# Substitutions in a minibinder against peptide deformylase

The target was peptide deformylase from Micrococcaceae.

Target sequence: MSILPVRLIGDPVLRETAASVSGDPARYAGLVADMFETMDAVSGVGLAAPQIGASVRIFTFDDRRGSRGVCVNPVIVERVPAESDDAGAPESVTEGCLSVPEIAGVVGRSGRVVVSYTAMDGTEATLEAEGLLAAIMEHETDHLDGRLFIDRLTGDARREAMRRVRAADYGVSGARVAQSRASSVSSAFGATATSFGAPARSAVGGGAPRGGRP

Starting binder sequence: RRTIIFLLPLDGPFKNRKHKLEVIIKLLEKYLGKIDPELYEKYRRILEEAFEKGAKKPVRIEVEVD

The two are predicted to dock like this:
Amino acid sequence: MSILPVRLIGDPVLRETAASVSGDPARYAGLVADMFETMDAVSGVGLAAPQIGASVRIFTFDDRRGSRGVCVNPVIVERVPAESDDAGAPESVTEGCLSVPEIAGVVGRSGRVVVSYTAMDGTEATLEAEGLLAAIMEHETDHLDGRLFIDRLTGDARREAMRRVRAADYGVSGARVAQSRASSVSSAFGATATSFGAPARSAVGGGAPRGGRP
Amino acid sequence: RRTIIFLLPLDGPFKNRKHKLEVIIKLLEKYLGKIDPELYEKYRRILEEAFEKGAKKPVRIEVEVD
């Protein structure tokens, strides 16, 4: 097992549509082990194979709240938006990404998703996810389609993120990736206990349809 | 008010595609089966017909719920 360098924005692998895995997923056991070790080394809550240079549809996750695993050929087959009105929006969570160091932002994510995937033993499985875990599923699935969380920022946040990406020297050195990543682990995608670990999303579930409540 | 989005991919091995079809039909029944059974049947037929034809483009369904 080894800790692999994480690719930065500007690397073409991050913009490719990753290839579906055909045949027995067990042939990727070595890659998956490296992905878990890499994710764990930076206290990450998710890692997609393209982030370590493998353009295949595999991601690992660990929400650090009891949900840990690997999804092969994942597909989000159901998205339920967060309630915007009556239930109150969940507390905003700030996303970061190891592939876009030192940039974080609030991203619109579904409140609940159902993911269909192949397990490493070759069986078909589903995962019903909400809250932080749902955000992880969408974030990591985006990577497999060549999308980064900054693509989903809007308004001034998007303009600032794009300006910072252009000003940064991301495409020049893999060695700088490793050092910068250590300093920004607290802002990486849910790797920090504070940003994605917050349990407050379920506390907003008032459920009652109504208008006019602050 | 709320739009629930379903996505049925139609590429890949038969068992994977069949599983996804079955999951989505079950979820549609959950949301629509009592409230709007005619719409449920319409979407179920759309999904099953696309699956039988073996189309390569995914089927996307949006459902409005309260």

Every structure and every effect on binding described here came from computation, and none was measured in an experiment.

Step 1. The starting sequence, as the first working design, received P9M and L27N. The binder's Pro9, in a loop, had rested on target Val75, while Leu27, in the first helix, lay against target Glu78 and Val114. The variant ranked lower and was set aside. It could not be placed reliably on the target. Trading leucine for a polar amide may have cost hydrophobic packing, but the two substitutions could not be judged separately.

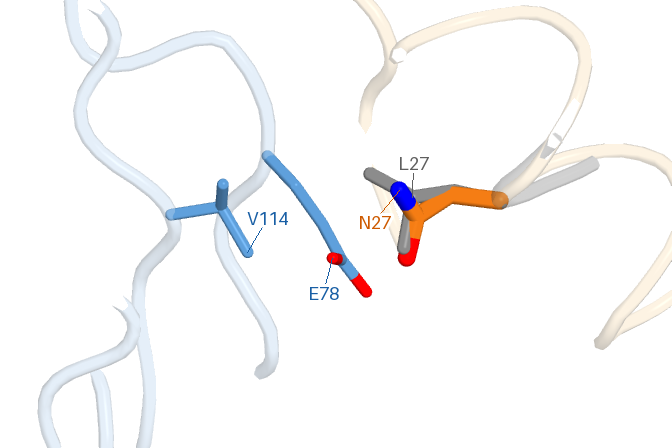
L27N overlaid on the earlier design's pose near target Glu78 and Val114, with the old side chain in gray, the new one in orange and target residues in blue. Here and below, any dashes link polar atoms that lie close in one sampled model; the discussion ignores those that don't recur across predictions.

Step 2. K15T and Y31I both altered the binder's first helix. Lys15 had no consistent partner, whereas Tyr31 leaned on target Glu78 and hydrogen-bonded to it. Computed binding went down, and neither was kept. No dependable binding geometry emerged. Isoleucine's side chain cannot donate a hydrogen bond to a carboxylate, a plausible cost, although K15T may also have contributed.

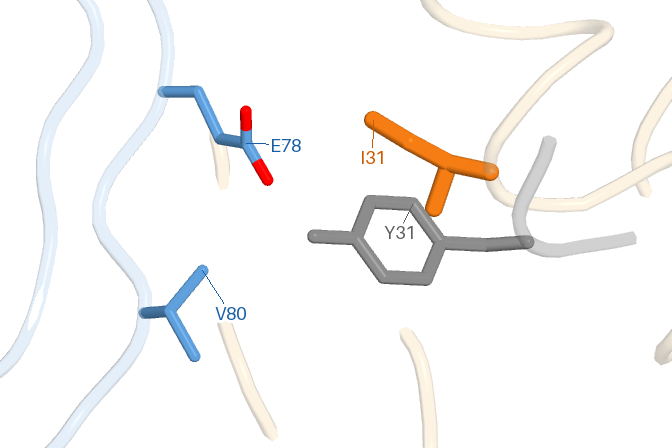
Y31I overlaid on the earlier design's pose, beside target Glu78 and Val80.

Step 3. F6Q replaced a phenylalanine in the binder's first strand that had packed against target Glu78. This scored below the working design and was dropped. The model left the binder's position uncertain, so I could only infer that a flexible, polar glutamine was a poor stand-in for the broad face of the ring.

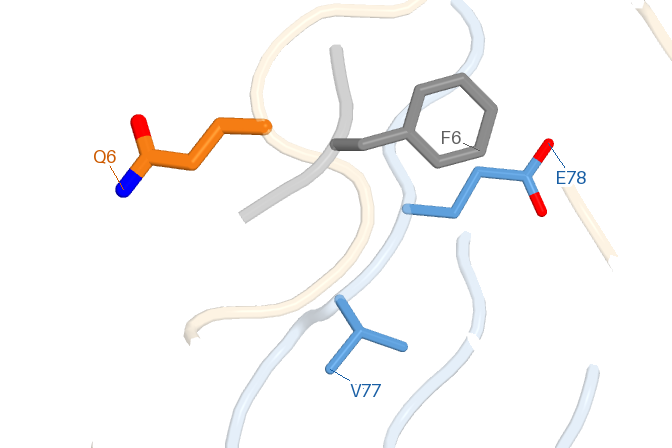
F6Q superimposed on the earlier design's pose, with target Val77 and Glu78.

Step 4. H19K changed a histidine in the binder's helix that sat against target Glu124 and Thr126. The variant underperformed in silico, so histidine stayed. Lysine might have been expected to pair with the glutamate, but no trustworthy arrangement of the complex was found. Perhaps the compact ring mattered more here than a positive charge.

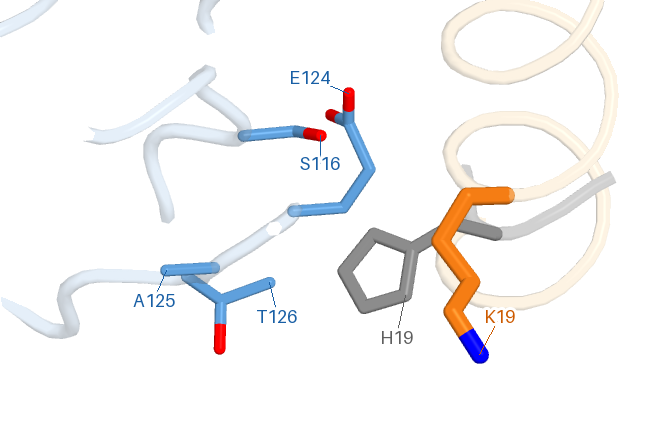
H19K with target Ser116, Glu124, Ala125 and Thr126.

Step 5. R2W fell near the beginning of the binder's first strand, where Arg2 lay along target Val80, Pro81 and Glu83 and formed a salt bridge with that glutamate. It ranked lower and was not carried forward. The new contacts could not be assigned with confidence, but tryptophan has no charge to offer Glu83, making the missing ion pair a likely reason.

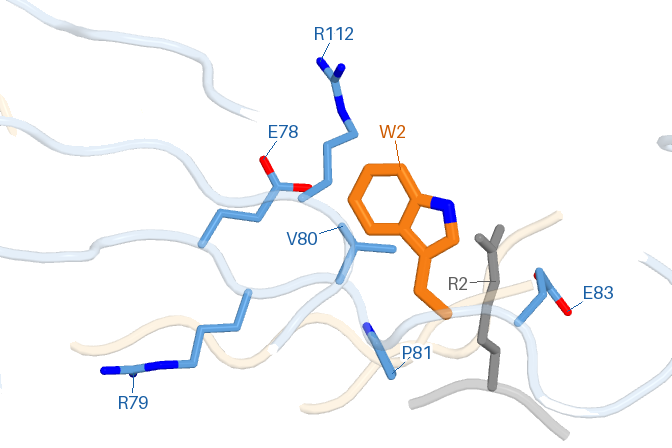
R2W overlaid on the earlier design's pose, near target Val80, Pro81 and Glu83.

Step 6. H19L put a hydrophobic side chain where the binder's His19 met target Glu124 and Thr126. Computed binding fell, leaving the starting sequence as the working design. The placement was again unreliable. Since neither lysine nor leucine matched histidine, its combination of a flat shape and hydrogen-bonding nitrogens probably suited this polar patch.

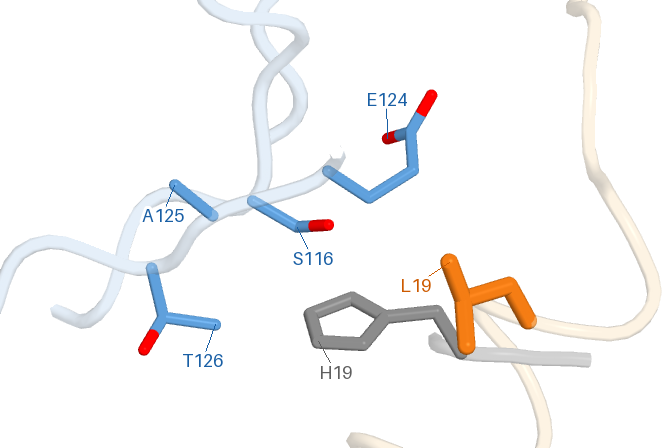
H19L with target Ser116, Glu124, Ala125 and Thr126.

Step 7. I5E and N16T came together. The binder's Ile5, in the strand, made a backbone hydrogen bond with target Arg79, and Asn16, in the helix, touched and hydrogen-bonded to target Glu124. The pair ranked higher, and both entered the working design. Glu5 kept the backbone bond and added a salt bridge to Arg79, while Thr16 preserved both kinds of contact with Glu124. The binder's Lys20 lost its own salt bridge to Glu124. The new ion pair may have helped, but neither substitution was tested alone.

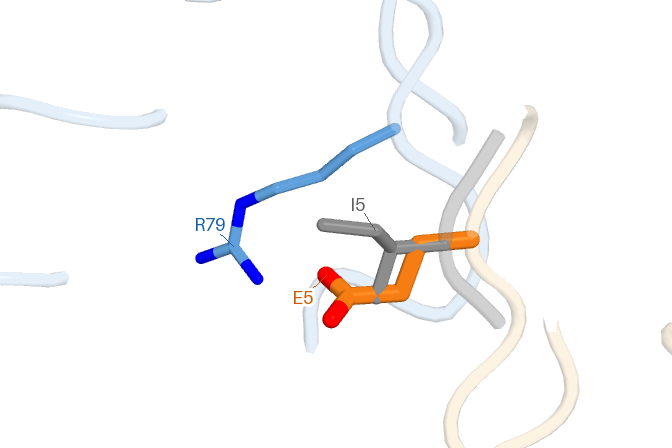
I5E beside target Arg79.

Step 8. K20R exchanged one basic residue for another in the binder's helix, where Lys20 now rested on target Val75 and Ser116. Computed binding went up sharply, and Arg20 was carried forward. It stayed against Val75 and formed a hydrogen bond to the backbone of target Asn73. As the charge was unchanged, the gain probably came from the guanidinium group's longer reach and its several hydrogen-bond donors, which suit a backbone carbonyl.

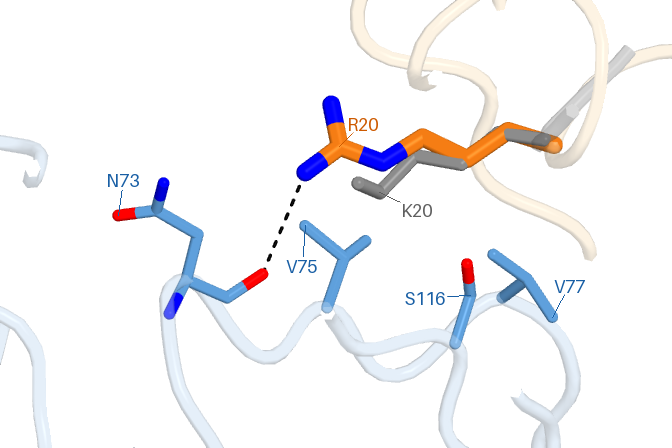
K20R among target Asn73, Val75, Val77 and Ser116.

Step 9. I4Y and E5Y placed adjacent tyrosines in the binder's strand. Ile4 had packed against target Glu78 and Val80, and Glu5 held the backbone bond to target Arg79, its salt bridge no longer evident. The variant scored below the working design and was discarded. Tyr4 touched Val80 but not Glu78, while Tyr5 retained the backbone bond and reached target Pro81, which the binder's Arg2 no longer touched. Lost packing at Glu78 was one possible cause, though this pair alone could not establish it.

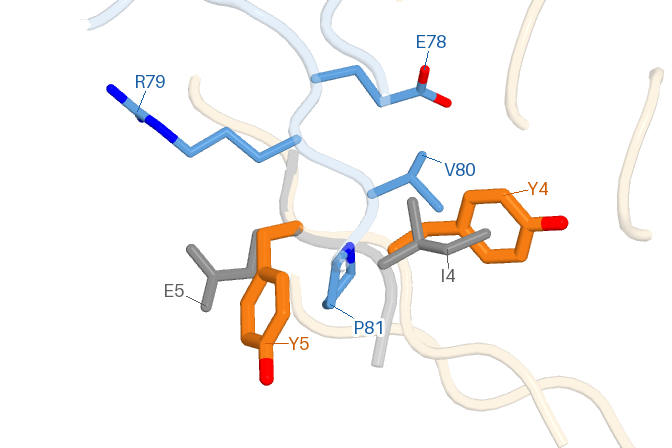
I4Y and E5Y along target Glu78, Arg79, Val80 and Pro81.

Step 10. L7F was combined with R20K. The binder's Leu7, in the strand, shared a backbone hydrogen bond with target Val77, and Arg20 contacted target Asn73 and Val75. The combination underperformed in silico and was not kept. Phe7 maintained the backbone bond and added contact with Val75, while Lys20 settled on Val75 and Ser116 without the bond to Asn73. Given step 8, the return to lysine was the likelier cause, and the effect of Phe7 remained unresolved.

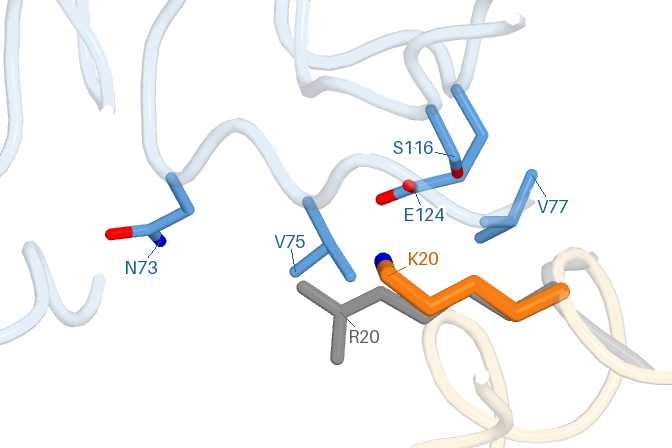
R20K with target Asn73, Val75, Val77, Ser116 and Glu124.

Step 11. K15R altered the binder's Lys15, which by now hydrogen-bonded to the backbone of target Gly122 and lay against Glu124. The ranking hardly moved, and lysine was retained. Arg15 only grazed Glu124. That the lysine's contacts could go at no clear cost suggested they contributed little.

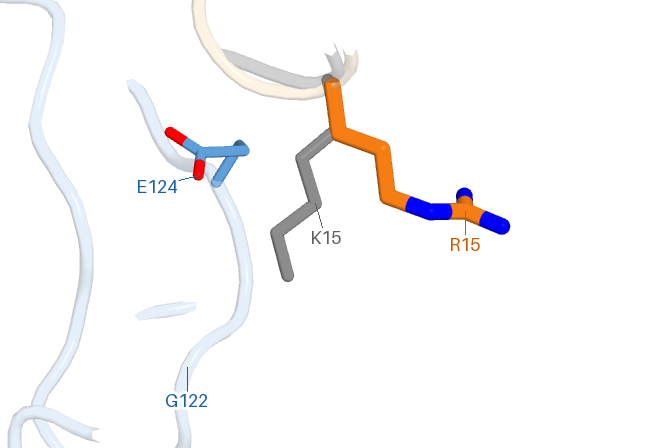
K15R near target Gly122 and Glu124.

Step 12. I4W put tryptophan where the binder's Ile4 sat against target Glu78 and Val80. The variant ranked far lower, and Ile4 stayed. Trp4 lay on Val80 and Pro81, away from Glu78, and the binder's Tyr31 also lost its hydrogen bond to that glutamate. The indole was probably too bulky for the isoleucine's place and disturbed the contacts around Glu78.

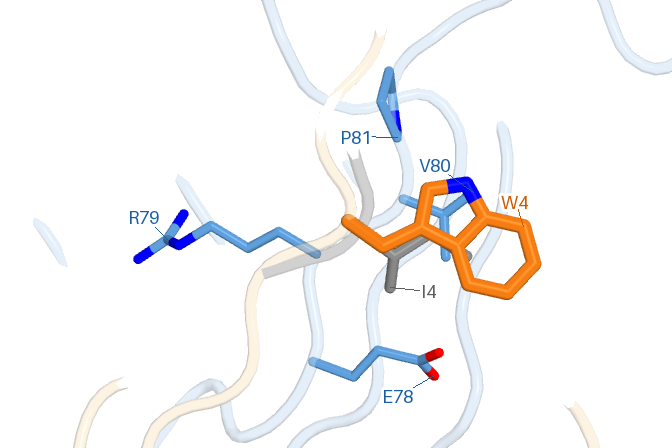
I4W alongside target Glu78, Arg79, Val80 and Pro81.

Step 13. I4V removed one carbon from the same binder side chain, facing target Glu78 and Val80. Computed binding was essentially unchanged, and so the working design stood. Val4 preserved both contacts, and the binder's Arg2 gained a hydrogen bond to the backbone of target Pro81. A smaller beta-branched residue, well suited to a strand, apparently sufficed.

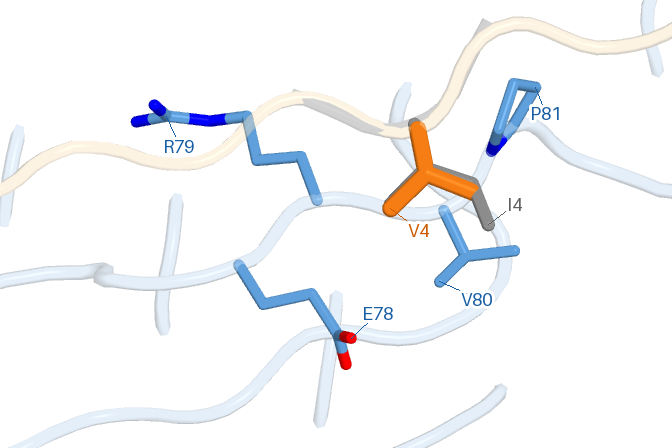
I4V alongside target Glu78, Arg79, Val80 and Pro81.

Step 14. I4R and E5Y replaced the binder's Ile4, on target Glu78 and Val80, and Glu5, backbone-bonded to target Arg79. The variant scored about level with the working design and was not adopted. Arg4 formed a salt bridge with Glu78 but approached the positive charge of target Arg112. Tyr5 behaved as in step 9, and the binder's Thr16 and Arg20 picked up contacts with target Thr118 and Val77, respectively. Only position 4 distinguished this variant from that of step 9, suggesting that it needed to engage Glu78, whether by packing or by charge.

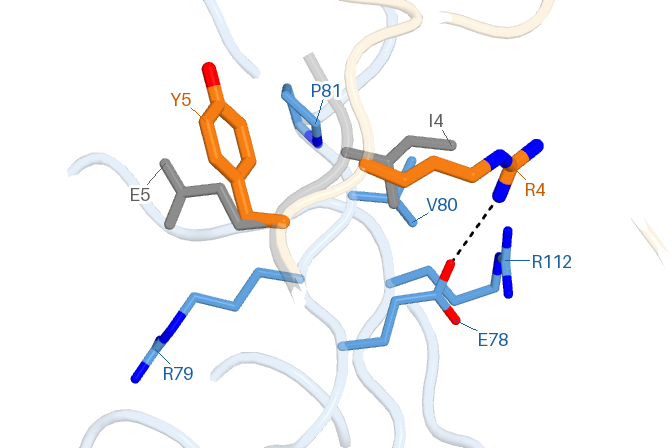
I4R and E5Y with target Glu78, Arg79, Val80, Pro81 and Arg112.

Step 15. P9W changed the binder's loop proline, which rested on target Val75. The two designs ranked about equally, and proline remained. Trp9 still touched Val75. Elsewhere the binder's Glu5 regained its salt bridge to target Arg79, and its Asp11 and Thr16 hydrogen-bonded to target Ser20 and Thr118, respectively. The loop seemed to have room for a large residue, but why the extra contacts brought no gain was unclear.

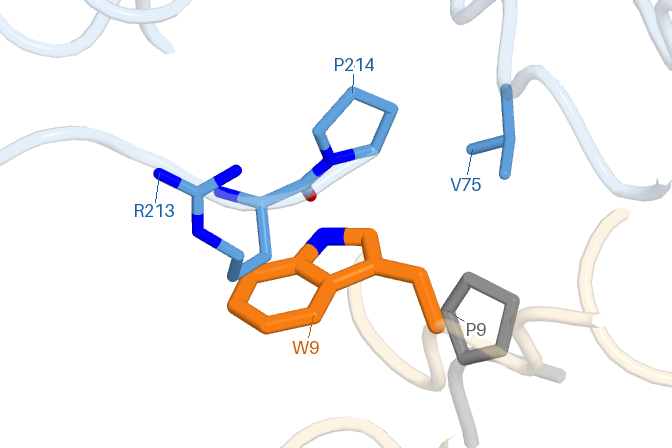
P9W with target Val75, Arg213 and Pro214.

Step 16. F6T substituted threonine for the binder's strand phenylalanine, which lay against target Glu78. Computed binding dropped steeply, so Phe6 was kept. Thr6 made only glancing contact with target Val77 and Glu78. Threonine normally sits well in a strand, so this result, taken with the glutamine in step 3, pointed to a need for the ring's large nonpolar surface.

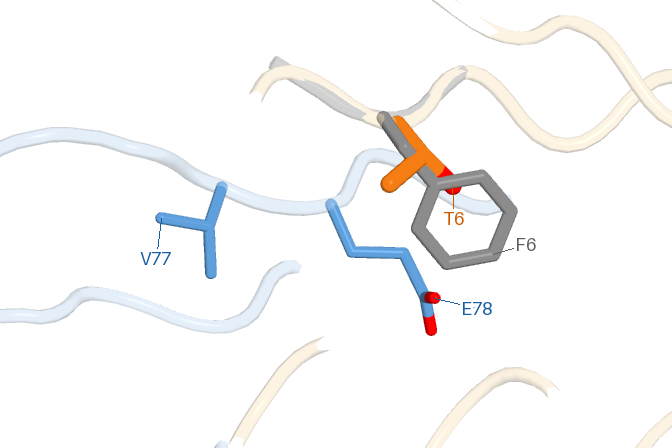
F6T next to target Val77 and Glu78.

Step 17. Y31R replaced the binder's helix tyrosine, which at this stage packed against target Glu78 and hydrogen-bonded to both Glu78 and Arg112. The variant outperformed the working design in silico and took its place. Arg31 formed a salt bridge with Glu78, an attraction that presumably outweighed its closeness to the similarly charged Arg112. This was consistent with step 2, where isoleucine offered the carboxylate no polar partner.

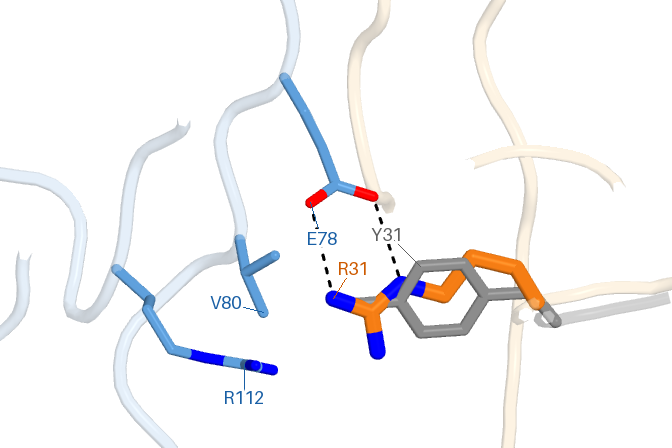
Y31R with target Glu78, Val80 and Arg112.

Step 18. E5H changed the binder's Glu5, whose only steady contact was the backbone bond to target Arg79. Computed binding stayed about the same, and Glu5 was left in place. His5 made the same bond. The main chain seemed to do the work here, which argued against crediting the gain in step 7 simply to the glutamate's salt bridge.

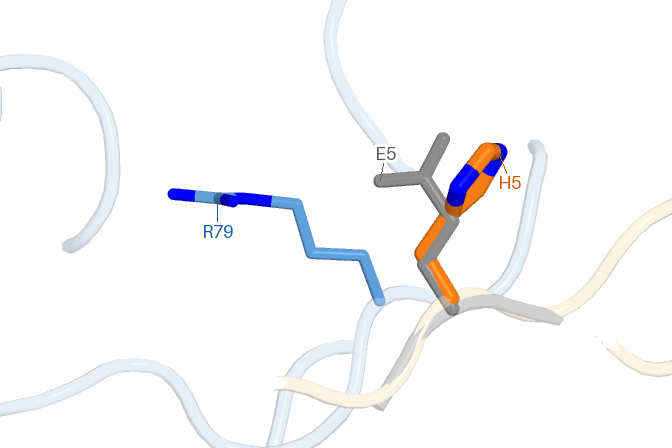
E5H beside target Arg79.

The best design overall was the one from step 17. It carried I5E, N16T, K20R and Y31R, ranked far higher than the starting sequence and had a confidently predicted interface.

Final binder sequence: RRTIEFLLPLDGPFKTRKHRLEVIIKLLEKRLGKIDPELYEKYRRILEEAFEKGAKKPVRIEVEVD

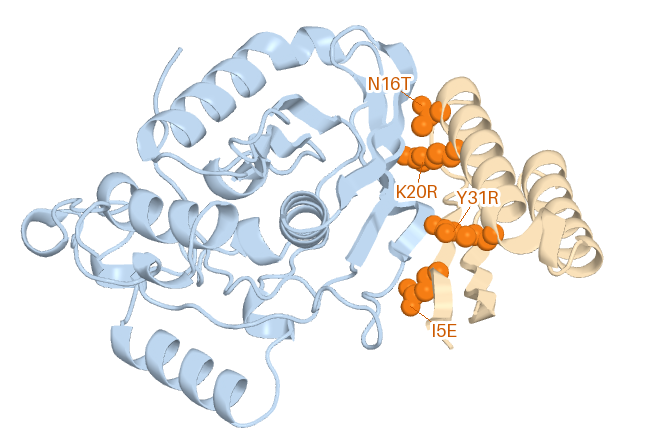
The whole final complex, with the target in pale blue, the binder in pale orange and the side chains that differ from the start as orange spheres.

Against this target, the predictions favored a binder strand paired through its backbone, at positions 5 and 7, with target Arg79 and Val77, and a helix lying across the neighboring strands. Target Glu78 was the focus of the side-chain contacts. Around it, the preferred binder residues were an aromatic Phe6, a modest branched residue such as isoleucine or valine at position 4, and Arg31 to pair with its charge. Leu27 also packed there, though it was never changed alone. The clearest predicted gain came from arginine at binder position 20, reaching the backbone of target Asn73.

The predictions also favored keeping the binder's Arg2 opposite target Glu83 and its His19 against target Glu124 and Ala125. Thr16 supplied a hydrogen bond to Glu124, but its individual worth was not established. Binder positions 5, 9 and 15 each tolerated a replacement. The changes to avoid, by these calculations, were bulky aromatics at position 4, smaller polar residues at 6, lysine or leucine at 19, tryptophan at 2 and lysine in place of arginine at 20.